# A nanobody against a bacterial zinc-binding CMP/dCMP deaminase

Target deaminase: MDNIIFMLAALAQSRKALPECLPNPPVGCVNVDVQEIVAQGYTQVPGKHHAEADALKRIQGKGFNFLKMYVTLEPCSFHGRTPACALAIAEDCRIHEIYVSILDPDPRNNGQGLDILRKAGKTVYVGLCANEVNTFLNQYLLR

Starting nanobody (VHH): QVQLQESGGGLVQAGGSLRLSCAASGNISSSDDMGWYRQAPGKEREFVAAIFDDGYTLYADSVKGRFTISRDNAKNTVYLQMNSLKPEDTAVYYCASLNRGYWGQGTQVTVSS

Here is the predicted structure of the unmutated complex.
């Protein structure tokens, strides 16, 4: 139940990315400690942080034992102008569970972000609030 | 220190209407990202409606066309107008601050056939 509210919080963040994030998809992310949102992030201008990296930056240097991450789109697995977010999450020992709403249909990603996270021992759930997120996000995704 | 207080629930005949109110206080502003959820006995809490800080609204398929989320920021209050009520709408309705991940205490809505 509480998972739904946190994914919708991530969706709310994703709406703040427009229009400056374009052509990158507007993605949102929240990090939760127990029942408290401790960080929020969204896709920055091209060449800057993705939502996950933005949210991680906001807790840089802070200690947490067990974070849940909620992100509206599958974390990227490919390296472009910035390091892959799936690798950054995989290497963060504070983050244990990741809730992903939409699988990224971009052929460069398309499940590979999830694979990276799972291989790192993270627990990954897919599909939370997919209908609600897709209503907004679908028009911005590459196929 | 964050408080959301729901009101306006009650007993109503099928086909009737109710308007729920959610008074926000403390650090919560009704102009933030807000939502309504509900929980029927023996079921998990489910999404009903949301209104984001930019005015964008979302509705669960089961309530589209019947329920309307709105707000009056001068009163720091969020509303859920519920029309054409069905017995299946019987539940405790919770207001939520999506920004904070917090819930109110809920208000009971009972729809009799």
């Amino acid at each position: 139940m509480d998972n739904i509210i946190f994914m919708l919080a991530a969706l709310a963040q994703s709406r703040k990315a427009l229009p400056e994030c374009l052509p990158n998809p507007p993605v949102g992310c929240v990090n939760v400690d127990v029942q408290e949102i401790v960080a929020q992030g969204y896709t920055q201008v091209p060449g800057k942080h993705h939502a996950e990296a933005d949210a991680l930056k906001r807790i840089q240097g802070k200690g947490f034992n067990f974070l849940k991450m909620y992100v509206t789109l599958e974390p990227c697995s490919f390296h472009g102008r910035t390091p892959a977010c799936a690798l950054a999450i995989a290497e963060d020992c504070r983050i244990h569970e990741i809730y992903v709403s939409i699988l990224d249909p971009d052929p460069r990603n398309n499940g590979q972000g999830l694979d990276i996270l799972r291989k790192a021992g993270k627990t990954v759930y897919v599909g939370l609030c997919a209908n609600e997120v897709n209503t907004f996000l679908n028009q911005y995704l590459l196929r | 220190q964050v408080q959301l207080q729901e009101s306006g629930g009650g007993l109503v005949q099928a086909g009737g209407s109710l308007r729920l109110s959610c008074a926000a206080s403390g650090n919560i502003s009704s102009s933030d990202d807000m939502g309504w959820y509900r929980q029927a006995p023996g079921k998990e809490r489910e999404f009903v409606a949301a209104i984001f800080d930019d005015g964008y609204t979302l509705y669960a398929d089961s309530v589209k066309g019947r329920f309307t989320i709105s707000r009056d920021n001068a009163k720091n209050t969020v509303y859920l107008q519920m029309n054409s009520l069905k017995p299946e709408d019987t539940a405790v309705y919770y207001c939520a601050s999506l920004n904070r991940g917090y819930w109110g205490q809920g208000t009971q809505v009972t729809v009799s056939s």

Residues are numbered sequentially along each chain, so the nanobody's positions may differ from conventional antibody numbering. Every structure and every change in binding described here came from computational prediction, with nothing measured at the bench.

The site centered on the target's N-terminal helix, which presented a hydrophobic face of Ile4, Ile5, Phe6, Leu8, Ala9, Leu11 and Ala12, followed by the charged Arg15. A helical stretch near the C terminus added Glu132 and Thr135, and a strand carrying Ile37 lay along one edge.

In the starting model, the nanobody's CDR3 residues Ala96 and Leu98 rested on target Ile5, with Leu98 also reaching Leu8. From CDR2, Phe52 covered target Leu11, Ala12 and Arg15, while Asp53 and Asp54 formed salt bridges with Lys16 and Arg15, respectively. The binder's Asp33, Tyr56 and Leu58, together with framework residues Tyr37, Arg45, Phe47 and Trp103, completed the interface. Each mutant carried a single swap made on the running best and was compared with it.

## CDR3 and CDR2 along the N-terminal helix

Introducing L98K into the binder sharply lowered its predicted affinity for the target. Leu98, in CDR3, had packed against target Ile5 and Leu8, and with lysine there the complex could no longer be modelled with confidence. Those target side chains offer nothing to pair with a charge, so the likely cost was placing an ammonium group against a greasy surface. The starting design remained the running best.

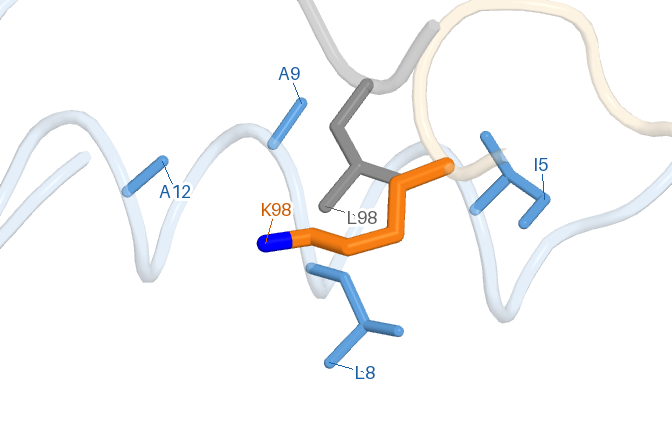
Close-up of L98K with target Ile5, Leu8, Ala9 and Ala12, showing the old side chain in gray, the new one in orange and the target's residues in blue. Throughout, dashed lines are the polar contacts of just the one model drawn; the text counts only contacts that most of the models share.

With L98I, the prediction was enhanced binding. Isoleucine kept the contacts with target Ile5 and Leu8 and added Ala9, although binder Ala96 lost its contact with Ile5. Leucine and isoleucine are equally large and both hydrophobic, but isoleucine branches closer to the backbone, and that shape appeared to fit this part of the helix more closely. The mutant became the running best.

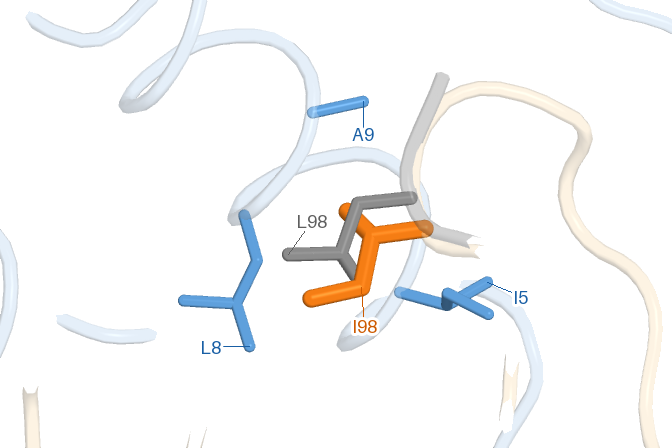
Close-up of L98I with target Ile5, Leu8 and Ala9.

For D53S, predicted binding to the target was higher. Asp53, in CDR2, had formed a salt bridge with target Lys16, whereas serine made no consistent contact with the target. The contacts therefore did not explain the gain. An exposed salt bridge often contributes little because water competes for both partners, and removing a charge next to binder Asp54 may have eased repulsion within the loop. Ser53 was carried forward alongside Ile98.

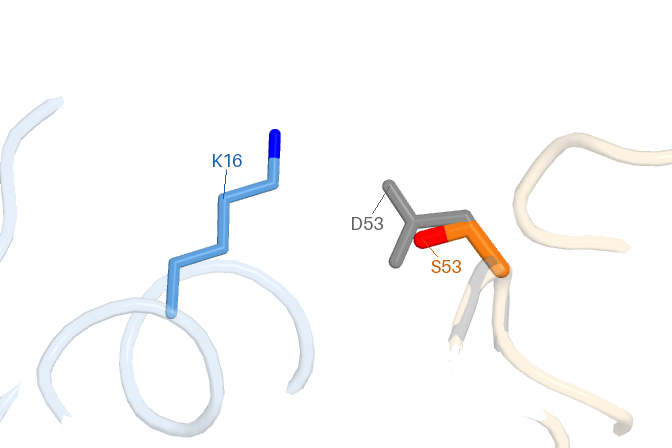
Close-up of D53S with target Lys16.

## CDR3 near target Ile5, Phe6 and Ile37

Introducing S97I left the binder's predicted affinity about where it had been. Ser97, in CDR3, only grazed target Ile5, and the larger isoleucine did no more, which suggested that the side chain pointed away from the interface. Elsewhere, binder Arg45 lost its packing against target Met1 with little apparent consequence. The swap was not kept.

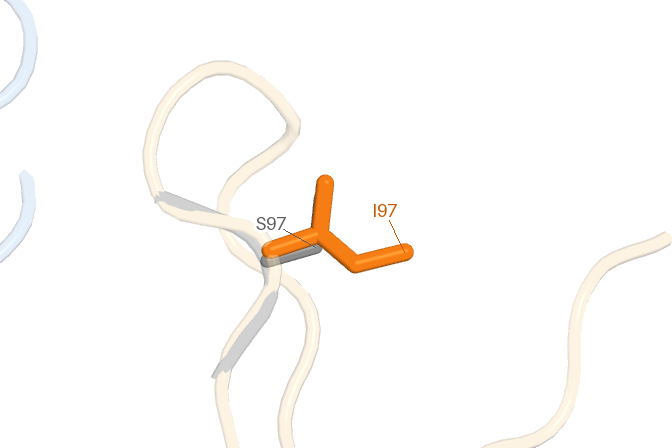
Close-up of S97I, with no target residue near enough to be drawn.

The prediction for N99Y was greatly reduced binding. Asn99, also in CDR3, had made only glancing contact with target Ile37 and Gln40. Tyrosine packed against both and formed a hydrogen bond with Gln40, so the visible contacts gave no account of the loss. One possibility was that the small, polar asparagine supported a loop shape that a bulkier, less polar residue disturbed. The running best retained Asn99.

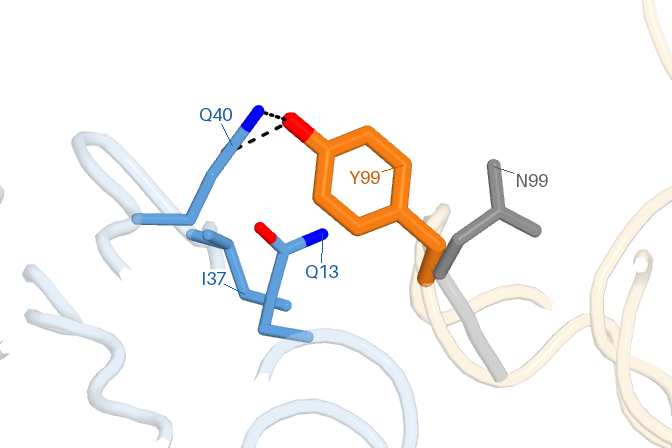
Close-up of N99Y with target Gln13, Ile37 and Gln40.

For G101W, modelled binding was far lower. Gly101, in CDR3, had lain just within reach of target Ile5 and Phe6. Tryptophan packed against those residues and against Gln35, Glu36 and Ile37, and it hydrogen-bonded to the backbone of Gln35, while binder Arg45 lost contact with target Met1. The indole may have been too large for the space, touching many neighbors while preventing the rest of the nanobody from seating well. The swap was dropped.

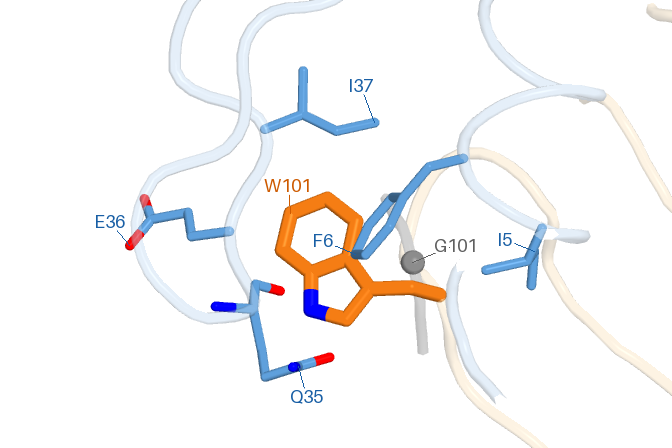
Close-up of G101W with target Ile5, Phe6, Gln35, Glu36 and Ile37.

Introducing N99L lowered the predicted affinity by a wide margin. Leucine brushed target Ile37 and Gln40 as lightly as asparagine had, so again the contacts offered no explanation. Both tyrosine and leucine had fared badly here, one with added packing and one without. That pointed to a property of asparagine itself, perhaps its polarity or its ease in adopting turn conformations, and Asn99 stayed.

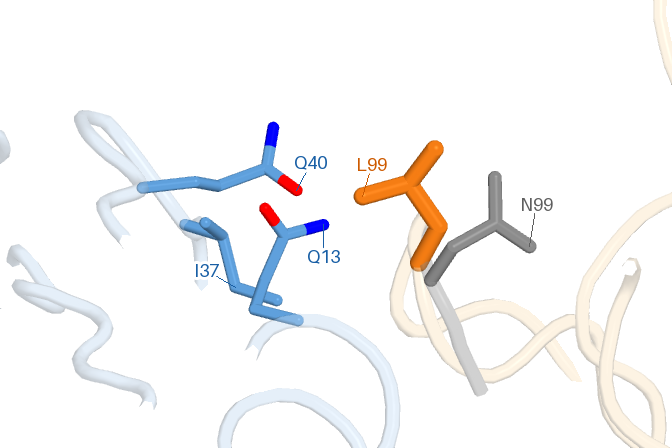
Close-up of N99L with target Gln13, Ile37 and Gln40.

## CDR2 around target Arg15, and CDR3 beside Ile5

With D54A, the prediction was a steep fall in binding. Asp54, in CDR2, had both packed against target Arg15 and formed a salt bridge with it, and the alanine mutant yielded no reliable model of the complex. Alanine has neither the charge nor the reach to engage the arginine's guanidinium group. Unlike the neighboring bridge to target Lys16, this pairing seemed to help hold the binder in place, and Asp54 was retained.

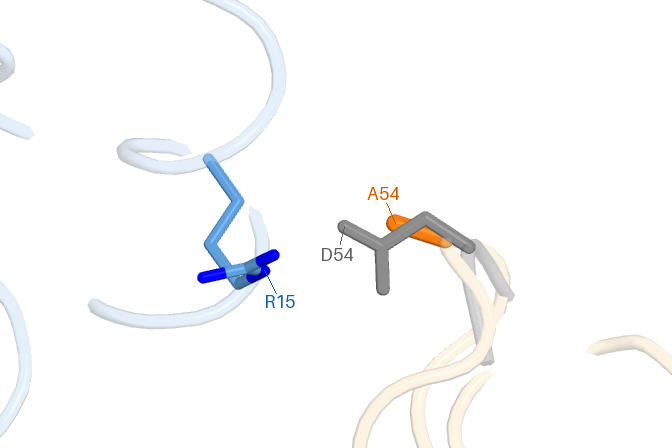
Close-up of D54A with target Arg15, the mutant laid onto the earlier design's pose.

For F52P, predicted binding was much lower. The ring of Phe52, in CDR2, had lain across target Leu11, Ala12 and Arg15, and with proline the binder found no convincing placement. Losing that broad hydrophobic cover was the likeliest cause. Proline also restricts the backbone and cannot donate a backbone hydrogen bond, which may have added strain in CDR2. The running best was unchanged.

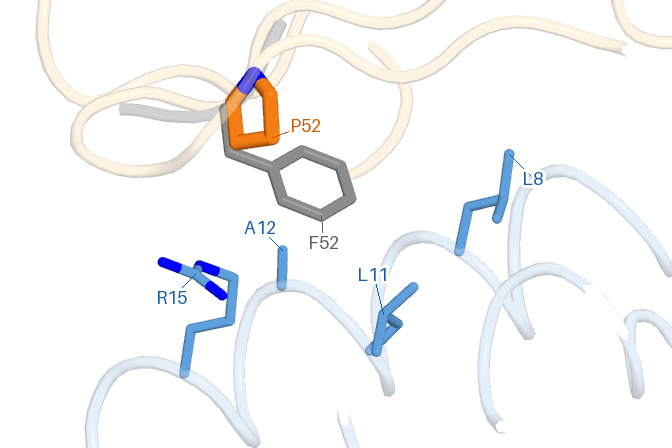
Close-up of F52P with target Leu8, Leu11, Ala12 and Arg15, the mutant laid onto the earlier design's pose.

Introducing S97F kept the predicted affinity roughly level. Even an aromatic ring at this CDR3 position only skimmed target Ile5, as serine and isoleucine had. Binder Trp103 lost its hydrogen bond to target Asp2, with no clear net effect. Position 97 appeared to tolerate bulk because it had little to do with the target, and serine was left in place.

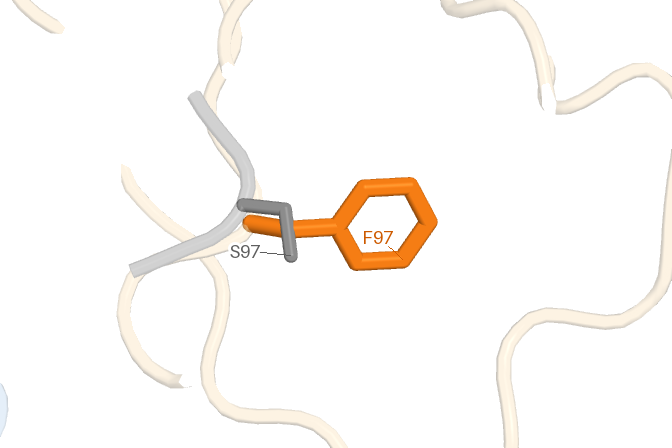
Close-up of S97F, with no target residue close enough to be drawn.

The prediction for F52E was severely reduced binding. The phenylalanine's packing on target Leu11, Ala12 and Arg15 gave way to a complex that could not be confidently modelled. Glutamate could in principle pair with Arg15, but binder Asp54 already did so, and a carboxylate is a poor partner for leucine and alanine. As with proline, the missing ring probably mattered most. The swap was set aside.

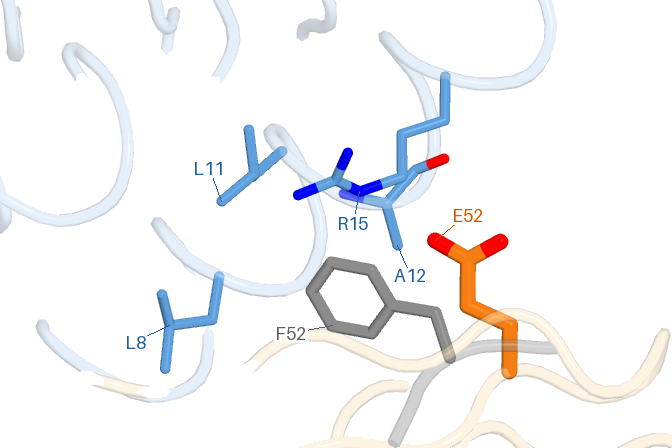
Close-up of F52E with target Leu8, Leu11, Ala12 and Arg15.

## CDR3 and CDR2 across the helix face and its edges

For G101A, predicted binding was higher. Where glycine had only skirted target Ile5 and Phe6, the alanine methyl group packed against Phe6 and Ile37. Taken with the tryptophan mutant, this suggested a shallow hydrophobic recess with room for a small side chain. Alanine may also have steadied CDR3 by limiting its backbone freedom. This mutant, carrying Ser53, Ile98 and Ala101, became the running best.

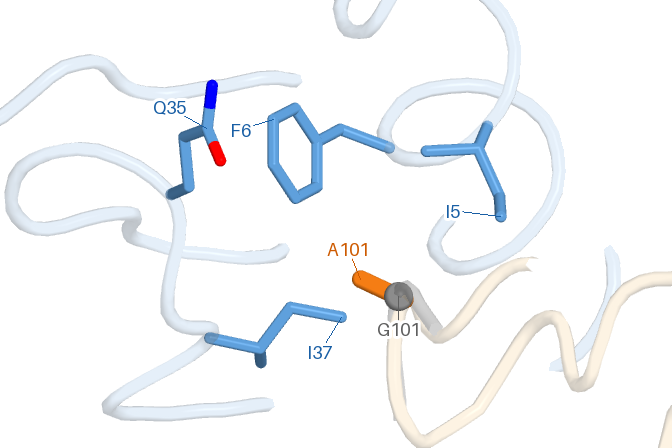
Close-up of G101A with target Ile5, Phe6, Gln35 and Ile37.

Introducing D54E lowered the binder's predicted affinity. Glutamate preserved both the packing and the salt bridge with target Arg15, but across the interface binder Ala101 lost contact with target Ile37. The extra methylene may have shifted the nanobody as the salt bridge adjusted to a longer side chain. The loss was milder than the one seen with alanine, consistent with charge being the first requirement and length the second. Asp54 stayed.

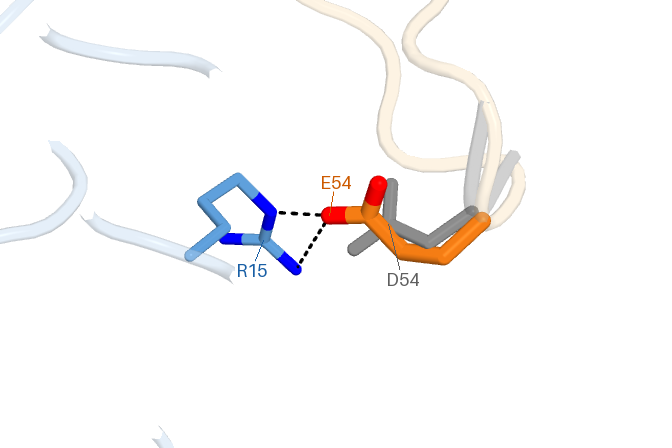
Close-up of D54E with target Arg15.

With F52V, the prediction was much weaker binding. No dependable pose emerged once the ring spanning target Leu11, Ala12 and Arg15 had been replaced. Valine is hydrophobic and uncharged, so hydrophobic character alone did not seem to be enough. The position probably needed the reach and flat face of phenylalanine, which can cover aliphatic side chains and lie along an arginine at the same time. Phe52 was kept.

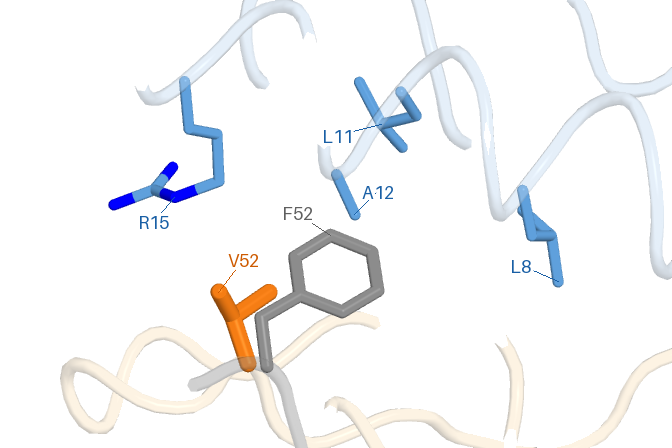
Close-up of F52V with target Leu8, Leu11, Ala12 and Arg15, the mutant laid onto the earlier design's pose.

For I98K, modelled binding was lower. Ile98 had packed against target Ile5, Leu8 and Ala9, but this mutant docked in a different pose, with Lys98 lying against target Leu18 and hydrogen-bonding to its backbone. Those contacts belonged to another arrangement of the complex and could not be read as additions to the original interface. As with L98K, the hydrophobic helix face seemed unable to accommodate the charge. The running best kept Ile98.

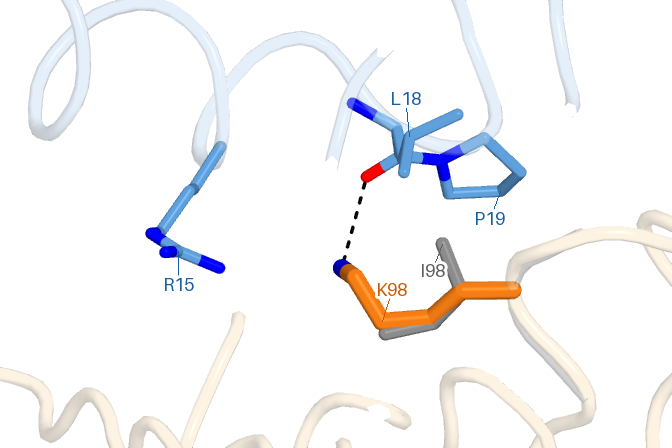
Close-up of I98K with target Arg15, Leu18 and Pro19, the old binder laid onto the new pose.

Introducing F52D cut the predicted affinity drastically. Aspartate is short and charged, ill suited to replace the packing on target Leu11, Ala12 and Arg15, and the binder could not be placed with any certainty. Proline, glutamate, valine and aspartate differ widely in chemistry yet gave the same result, so the simplest inference was that the interface depended on the large aromatic side chain they all lacked. The swap was not carried forward.

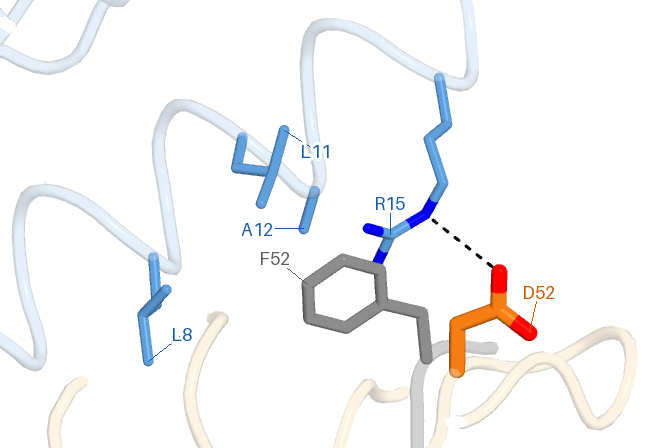
Close-up of F52D with target Leu8, Leu11, Ala12 and Arg15, the mutant laid onto the earlier design's pose.

## The whole interface

The best design overall combined L98I, D53S and G101A. It was predicted to bind far better than the starting nanobody, and its interface was modelled with confidence.

Final nanobody: QVQLQESGGGLVQAGGSLRLSCAASGNISSSDDMGWYRQAPGKEREFVAAIFSDGYTLYADSVKGRFTISRDNAKNTVYLQMNSLKPEDTAVYYCASINRAYWGQGTQVTVSS

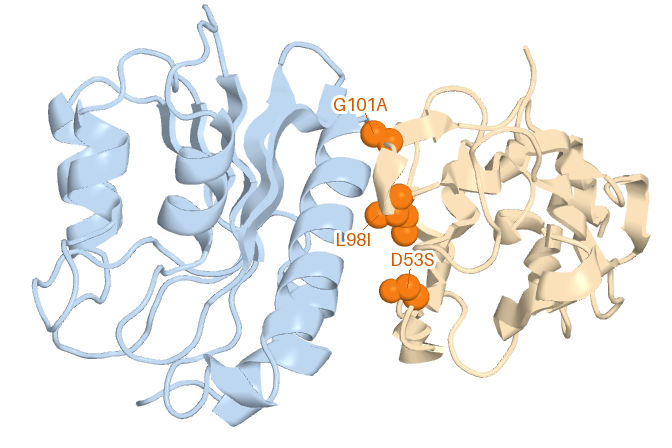
The whole final complex, with the target in pale blue, the binder in pale orange and the side chains that differ from the start as orange spheres.

The predictions favored a binder that gripped the target's N-terminal helix with closely fitted hydrophobic side chains and a well-placed acid. Position 98 needed an aliphatic residue against target Ile5, Leu8 and Ala9, with isoleucine preferred to leucine. Position 52 needed phenylalanine over target Leu11, Ala12 and Arg15, though no other aromatic residue was tried. Position 54 needed a negative charge facing target Arg15, preferably the shorter aspartate, and position 101 did best with alanine against target Phe6 and Ile37. Binder Asp33, Tyr37, Phe47, Tyr56, Leu58 and Trp103 also touched the target in the final model, but their contributions were not tested.

At the margins, the predictions preferred serine to aspartate at position 53, favored keeping Asn99, and were indifferent among the residues tried at position 97. They argued against lysine at 98, smaller or acidic residues at 52, removing the charge at 54, and bulky hydrophobic side chains at 99 or 101. Extra contacts alone were a poor guide on this target, where the predicted gains came from modest changes in side-chain shape, size and charge.